User: A tryptophan stands out at this site, in a helix just after two prolines and a glycine. The target is a protein adenylyltransferase, or one domain of it: MMKFNEIKQMLAEHKQELKDKFRVKEIGVFGSYIRGKETEKSDVDMLVEFYGPPGWEFIDLEDYLSNLIGVKVDLVMKTALKPRIGKHILREVQYI
The starting nanobody is: EVQLVESGGGLVQAGGSLRLSCVASGIVDDFGAVAWYRQPPGNERDWVATIAYDYPNYADSVKGRFTVSRDNAKNTLYLQMNSLEPEDTATYYCWDYANKIWGQGTLVTVSS

Folding the sequences together gives this model.
Amino acid sequence: MMKFNEIKQMLAEHKQELKDKFRVKEIGVFGSYIRGKETEKSDVDMLVEFYGPPGWEFIDLEDYLSNLIGVKVDLVMKTALKPRIGKHILREVQYI
Amino acid sequence: EVQLVESGGGLVQAGGSLRLSCVASGIVDDFGAVAWYRQPPGNERDWVATIAYDYPNYADSVKGRFTVSRDNAKNTLYLQMNSLEPEDTATYYCWDYANKIWGQGTLVTVSS
Repeated sequence: MMKFNEIKQMLAEHKQELKDKFRVKEIGVFGSYIRGKETEKSDVDMLVEFYGPPGWEFIDLEDYLSNLIGVKVDLVMKTALKPRIGKHILREVQYI
Repeated sequence: EVQLVESGGGLVQAGGSLRLSCVASGIVDDFGAVAWYRQPPGNERDWVATIAYDYPNYADSVKGRFTVSRDNAKNTLYLQMNSLEPEDTATYYCWDYANKIWGQGTLVTVSS
């Protein structure tokens, strides 16, 4: 089972590709993986912001990250966060 | 649970217009990003248009002909399709980025 620090390093190694291919402005991890409470079945929760409204990039990026990490990624778009719930995510997220 | 239901599809002559609706039920983000995709017969699902807040974005093939909009009070996403071409024939789906769900689709057939 991959831990947060390994996920962080893999994302950092691919940061330029995320920007160039998928127009990712910013990406971070939140949820069970940053709290150290993940299980073998836990999805990796990631928060992303794009350089504008995404077209194909969101769905393709979620699949790309899942394949890269080897664990299902649950991708959340920062601009789609509800204000109240989003505040909790924004407080805990660790950006790469 | 959020559900998306598309409507407004049908048969239309080339050059005509249609307006599609996608109604969301359940808990829906007020300012979430939503999109239209389409699946032409025998082909993969292609992106058509996205609206995030008040900022739309369009595939090149539909720019100037299609307009995406939404009514947050009604949790409804719209796609106004003008100057329709036979290539626009497809099942049209709405997609909600926040809840990551698809609608059931509505068929648009454009005949010459």

Advisor: I number each chain sequentially, not by an antibody scheme. Every structure and outcome here is computed, with no measured affinity behind it. Each mutant is compared with the reference, the best design so far.

User: Are A33P, Y55P and Y97R together deleterious to binding?

Advisor: Yes, they are predicted to be. No reliable complex emerges. In CDR3, Y97 lies against target P54, F58 and M77 and hydrogen-bonds to the target's G55 backbone. Arginine may suit that nonpolar patch poorly, though the prolines could also distort CDR1 and CDR2.

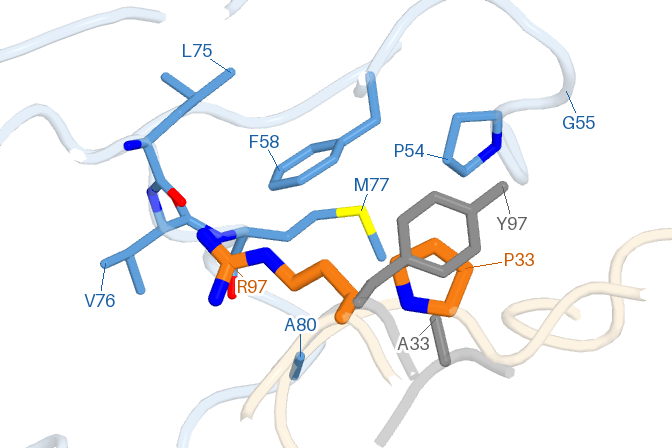
Y97R and A33P overlaid on the reference pose near target P54, F58 and M77, with old side chains gray, new ones orange and target residues blue. Each close-up shows one of several predicted models, with close polar atoms joined by dashes; a bond that most other predictions lack is treated as absent in the text.

User: Up, down or flat: how do I27E, D29N and T50L affect binding?

Advisor: Down, in the prediction, with no dependable pose. I27 has no steady contact, while D29 touches target K82. T50, in CDR2, packs against target P54 and hydrogen-bonds to its backbone, which leucine's side chain cannot do.

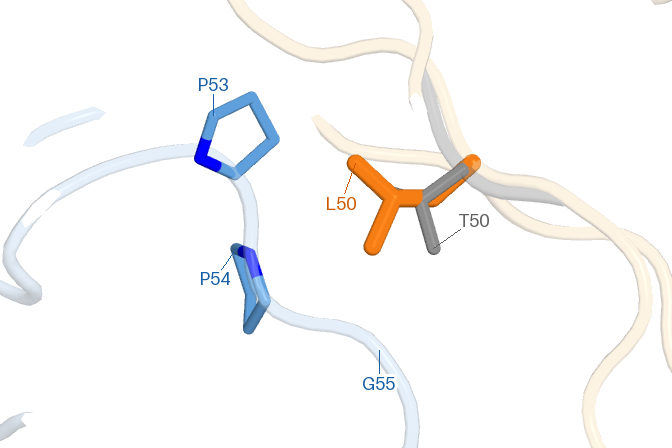
T50L overlaid on the reference pose beside target P53, P54 and G55.

User: Are F31V, A52P and Y97L likely to hurt the interaction?

Advisor: Yes, they likely do, and the binding mode is unresolved. F31 makes no lasting contact, but A52 rests on target P53. Proline may strain that loop, or leucine may replace the Y97 ring poorly.

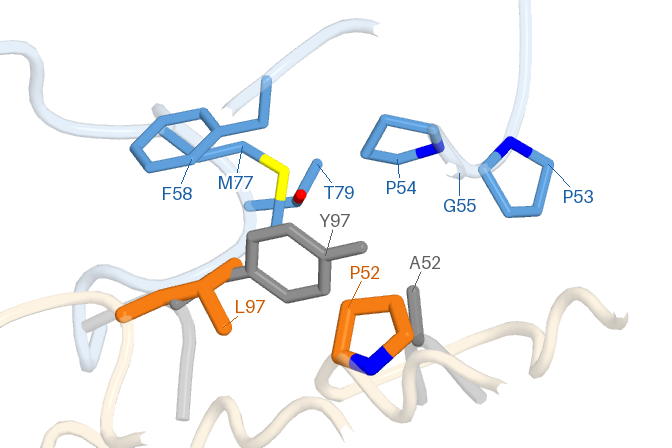
Y97L and A52P near target P53, P54, F58 and M77.

User: Is combining V28I, Y53F and K100E deleterious?

Advisor: Yes, predicted binding falls, again without a trustworthy pose. K100 forms salt bridges with target E62 and D74, so glutamate would plausibly be repelled. Y53F also removes the hydroxyl at a position that hydrogen-bonds to the target's T79 backbone.

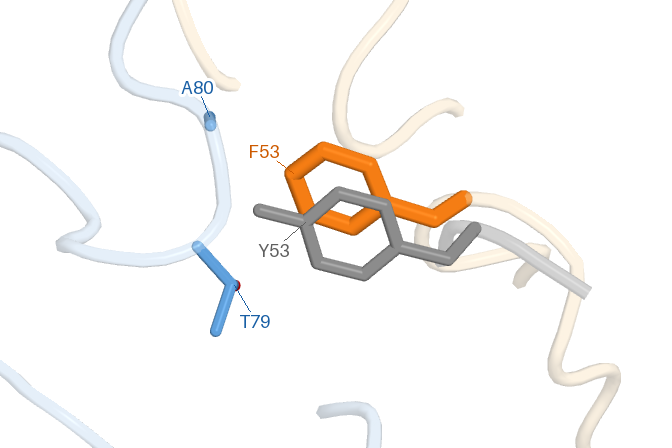
Y53F overlaid on the reference pose beside target T79 and A80.

User: Up, down or flat for G32L with N57A?

Advisor: Up, by a large predicted margin, making this the reference. A57 packs on target P53, replacing asparagine's hydrogen bond to that backbone, while L32 only grazes target T79 and L81. Framework residues Y37, R45 and W102 all gain contact with target W56. Covering that tryptophan may outweigh losing Y53's hydrogen bond and W95's contact with target F58.

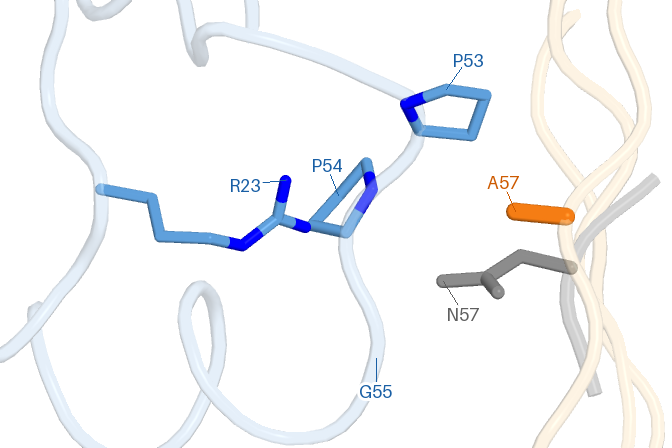
N57A beside target P53, P54 and G55.

User: Would T50S, Y53H and A98L hurt?

Advisor: Yes, probably a great deal. S50 keeps the hydrogen bond to target P54 but loses the packing on both prolines, suggesting that threonine's methyl matters. H53 trades packing on target T79 for a hydrogen bond, and L98 makes only glancing contact. R45 and W102 also leave target W56.

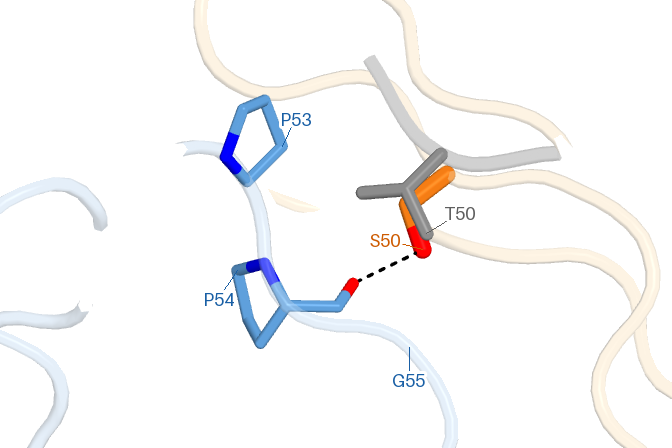
T50S beside target P53, P54 and G55.

User: Are Y55E, Y97F and N99E deleterious?

Advisor: No, they are predicted to be advantageous, and are carried forward. F97 loses tyrosine's hydrogen bonds to the target backbone but still packs on target P54, F58 and M77, so the hydroxyl seems dispensable. E55 settles against target P53, E99 brings a complementary charge near target K82, and W95 regains target F58.

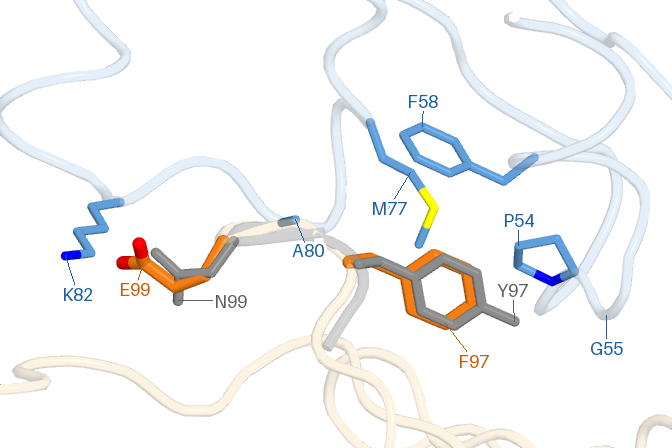
Y97F and N99E near target P54, F58, M77 and K82.

User: Which way does binding go with T50D, A52P and Y53N?

Advisor: Far down, as modelled, with no credible pose. The original residues pack on target P53, P54 and T79. Aspartate may be costly to bury against prolines, but the other changes could contribute.

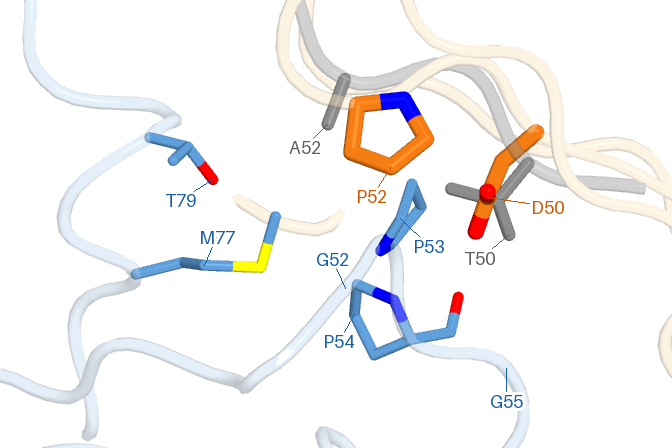
T50D and A52P overlaid on the reference pose near target P53, P54 and T79.

User: Are E55M, W95Y and F97M likely to weaken the interaction?

Advisor: Yes, the expected loss is large. Both methionines keep their predecessors' partners, but Y95 reaches only target I59, where tryptophan also covers target F58. W102 loses target W56 too. Tryptophan's larger ring system may be needed to span this part of the helix.

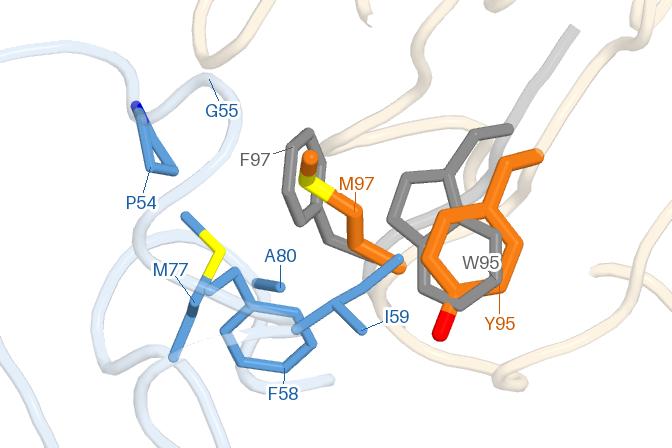
F97M and W95Y near target P54, F58, I59 and M77.

User: Is the D30Y, T50D and A52I mutant deleterious?

Advisor: Yes, severely in the prediction, and its placement is uncertain. D30 only brushes target K82 and P83. Likelier causes are charge at binder position 50 or extra bulk at 52, both next to the target's prolines.

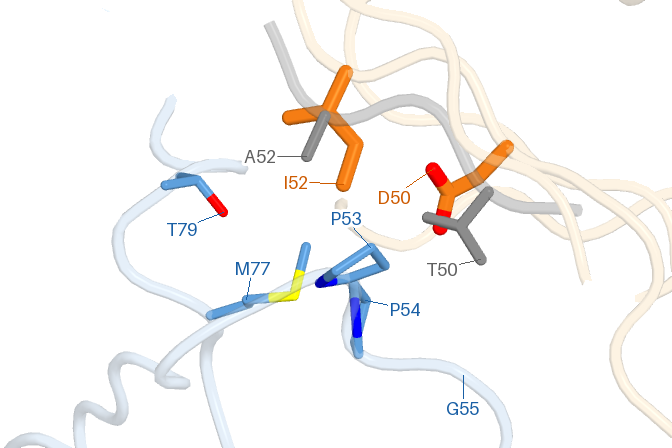
A52I and T50D near target P53, P54 and G55.

User: Up, down or flat with L32P, T50S and K100R?

Advisor: Down sharply, by computation. R100 keeps the salt bridge to target E62 and the hydrogen bond to the target's L75 backbone, but loses target D74 and F58. Charge alone seems insufficient there. S50 again sheds its proline packing, and although P32 gains target A80, Y37 and R45 lose target W56.

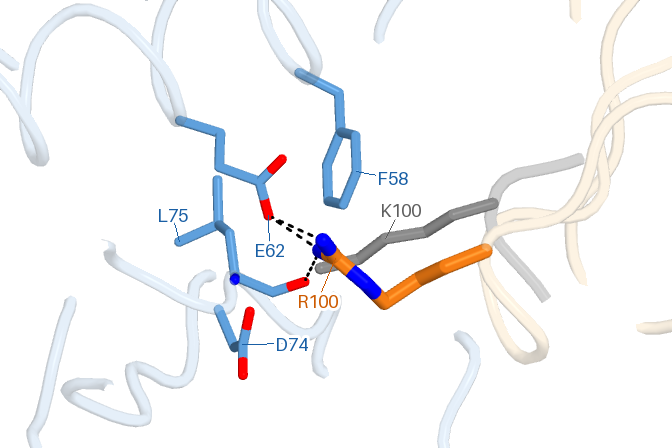
K100R among target F58, E62, D74 and L75.

User: Would D29Y, L32Y and F97V hurt?

Advisor: Yes, they likely hurt badly. Y29 hardly touches target K82, while Y32 adds packing on target A80, K82 and P83. The shorter V97 misses target P54, W95 loses target F58, and R45 and W102 lose target W56. Gains at the edge apparently cannot repay a looser center.

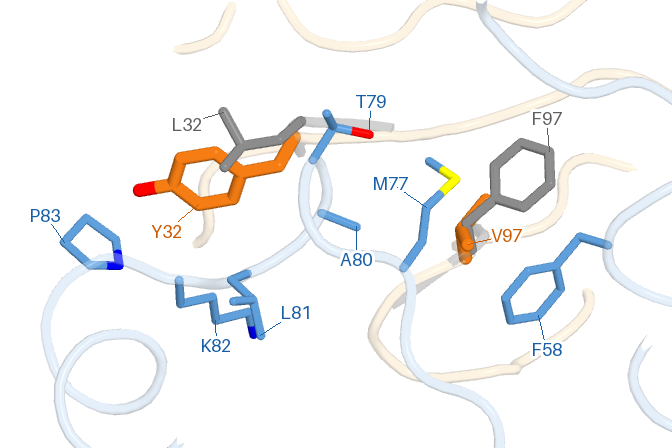
F97V and L32Y near target F58, M77, A80, K82 and P83.

User: Are D30G, F31L and Y53G deleterious?

Advisor: No, predicted binding improves, and this becomes the reference. None of the new residues makes steady contact, and Y53's packing on target T79 is gone. However, D29 now packs on target P83, and L32 on target A80 and K82. The changes may let CDR1 settle closer.

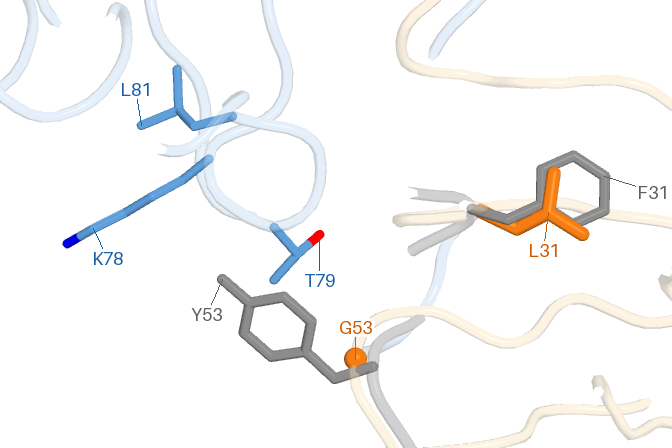
Y53G and F31L near target K78, T79 and L81.

User: Up, down or flat for D29T with T50K?

Advisor: Down steeply, in the prediction, with no convincing complex. D29 packs on target K82 and P83, and threonine removes its negative charge. Lysine is probably too long and charged for T50's place against the target's prolines.

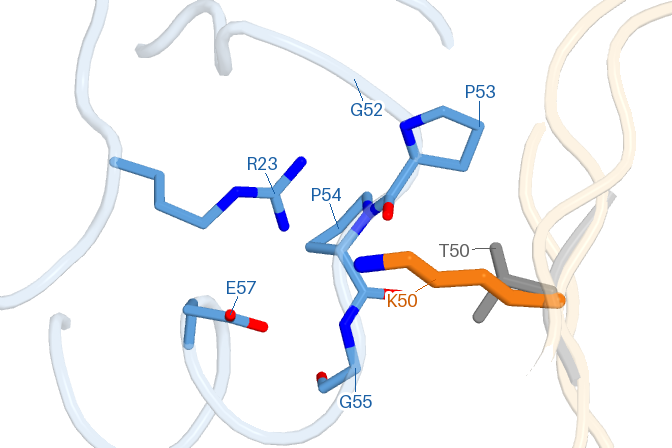
T50K overlaid on the reference pose near target P53, P54 and G55.

User: Are V28I, L32G and V34M likely to hurt?

Advisor: Yes, they likely do. Binder positions 28 and 34 make no steady contact either way, but glycine gives up L32's packing on target A80 and K82. D29 loses target P83, and E99 loses a salt bridge with target K82. A new G30 backbone hydrogen bond to that lysine evidently does not compensate.

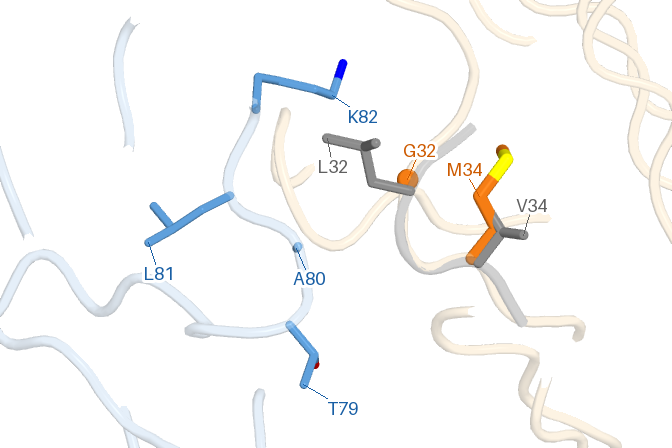
L32G and V34M near target T79, A80, L81 and K82.

User: Is T50E with W95Y deleterious?

Advisor: Yes, it is predicted to be strongly so. E50 still packs on the target's prolines but loses the hydrogen bond to target P54, while A52 and E55 slip off target P53. Y95 again misses target F58. Either change could be responsible.

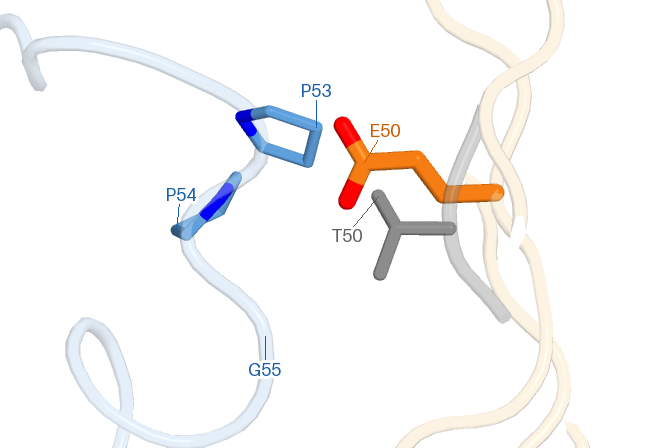
T50E beside target P53, P54 and G55.

User: Which design is best overall?

Advisor: The one carrying D30G, F31L, G32L, Y53G, Y55E, N57A, Y97F and N99E. It is predicted to bind far better than the start, with a confidently modelled interface: EVQLVESGGGLVQAGGSLRLSCVASGIVDGLLAVAWYRQPPGNERDWVATIAGDEPAYADSVKGRFTVSRDNAKNTLYLQMNSLEPEDTATYYCWDFAEKIWGQGTLVTVSS

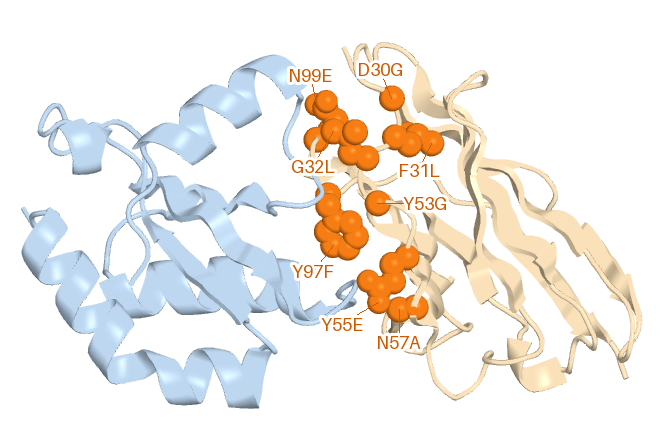
The final complex, with the target pale blue, the binder pale orange and side chains that differ from the start as orange spheres.

User: What does this target want from a binder?

Advisor: The predictions favor broad aromatic cover of target W56, F58 and I59, supplied by Y37, W95, F97 and W102, with R45 also against W56. Target P53 and P54 suit compact residues such as A52 and A57, plus T50, which both packs and hydrogen-bonds. K100 pairs with target E62 and D74, E99 pairs with target K82, and D29 and L32 hold the edge around that lysine.

They disfavor replacing T50 or K100, shrinking W95, removing the ring at binder position 97, and introducing prolines into CDR1 or CDR2. Changes always come in groups here, so each preference is an inference.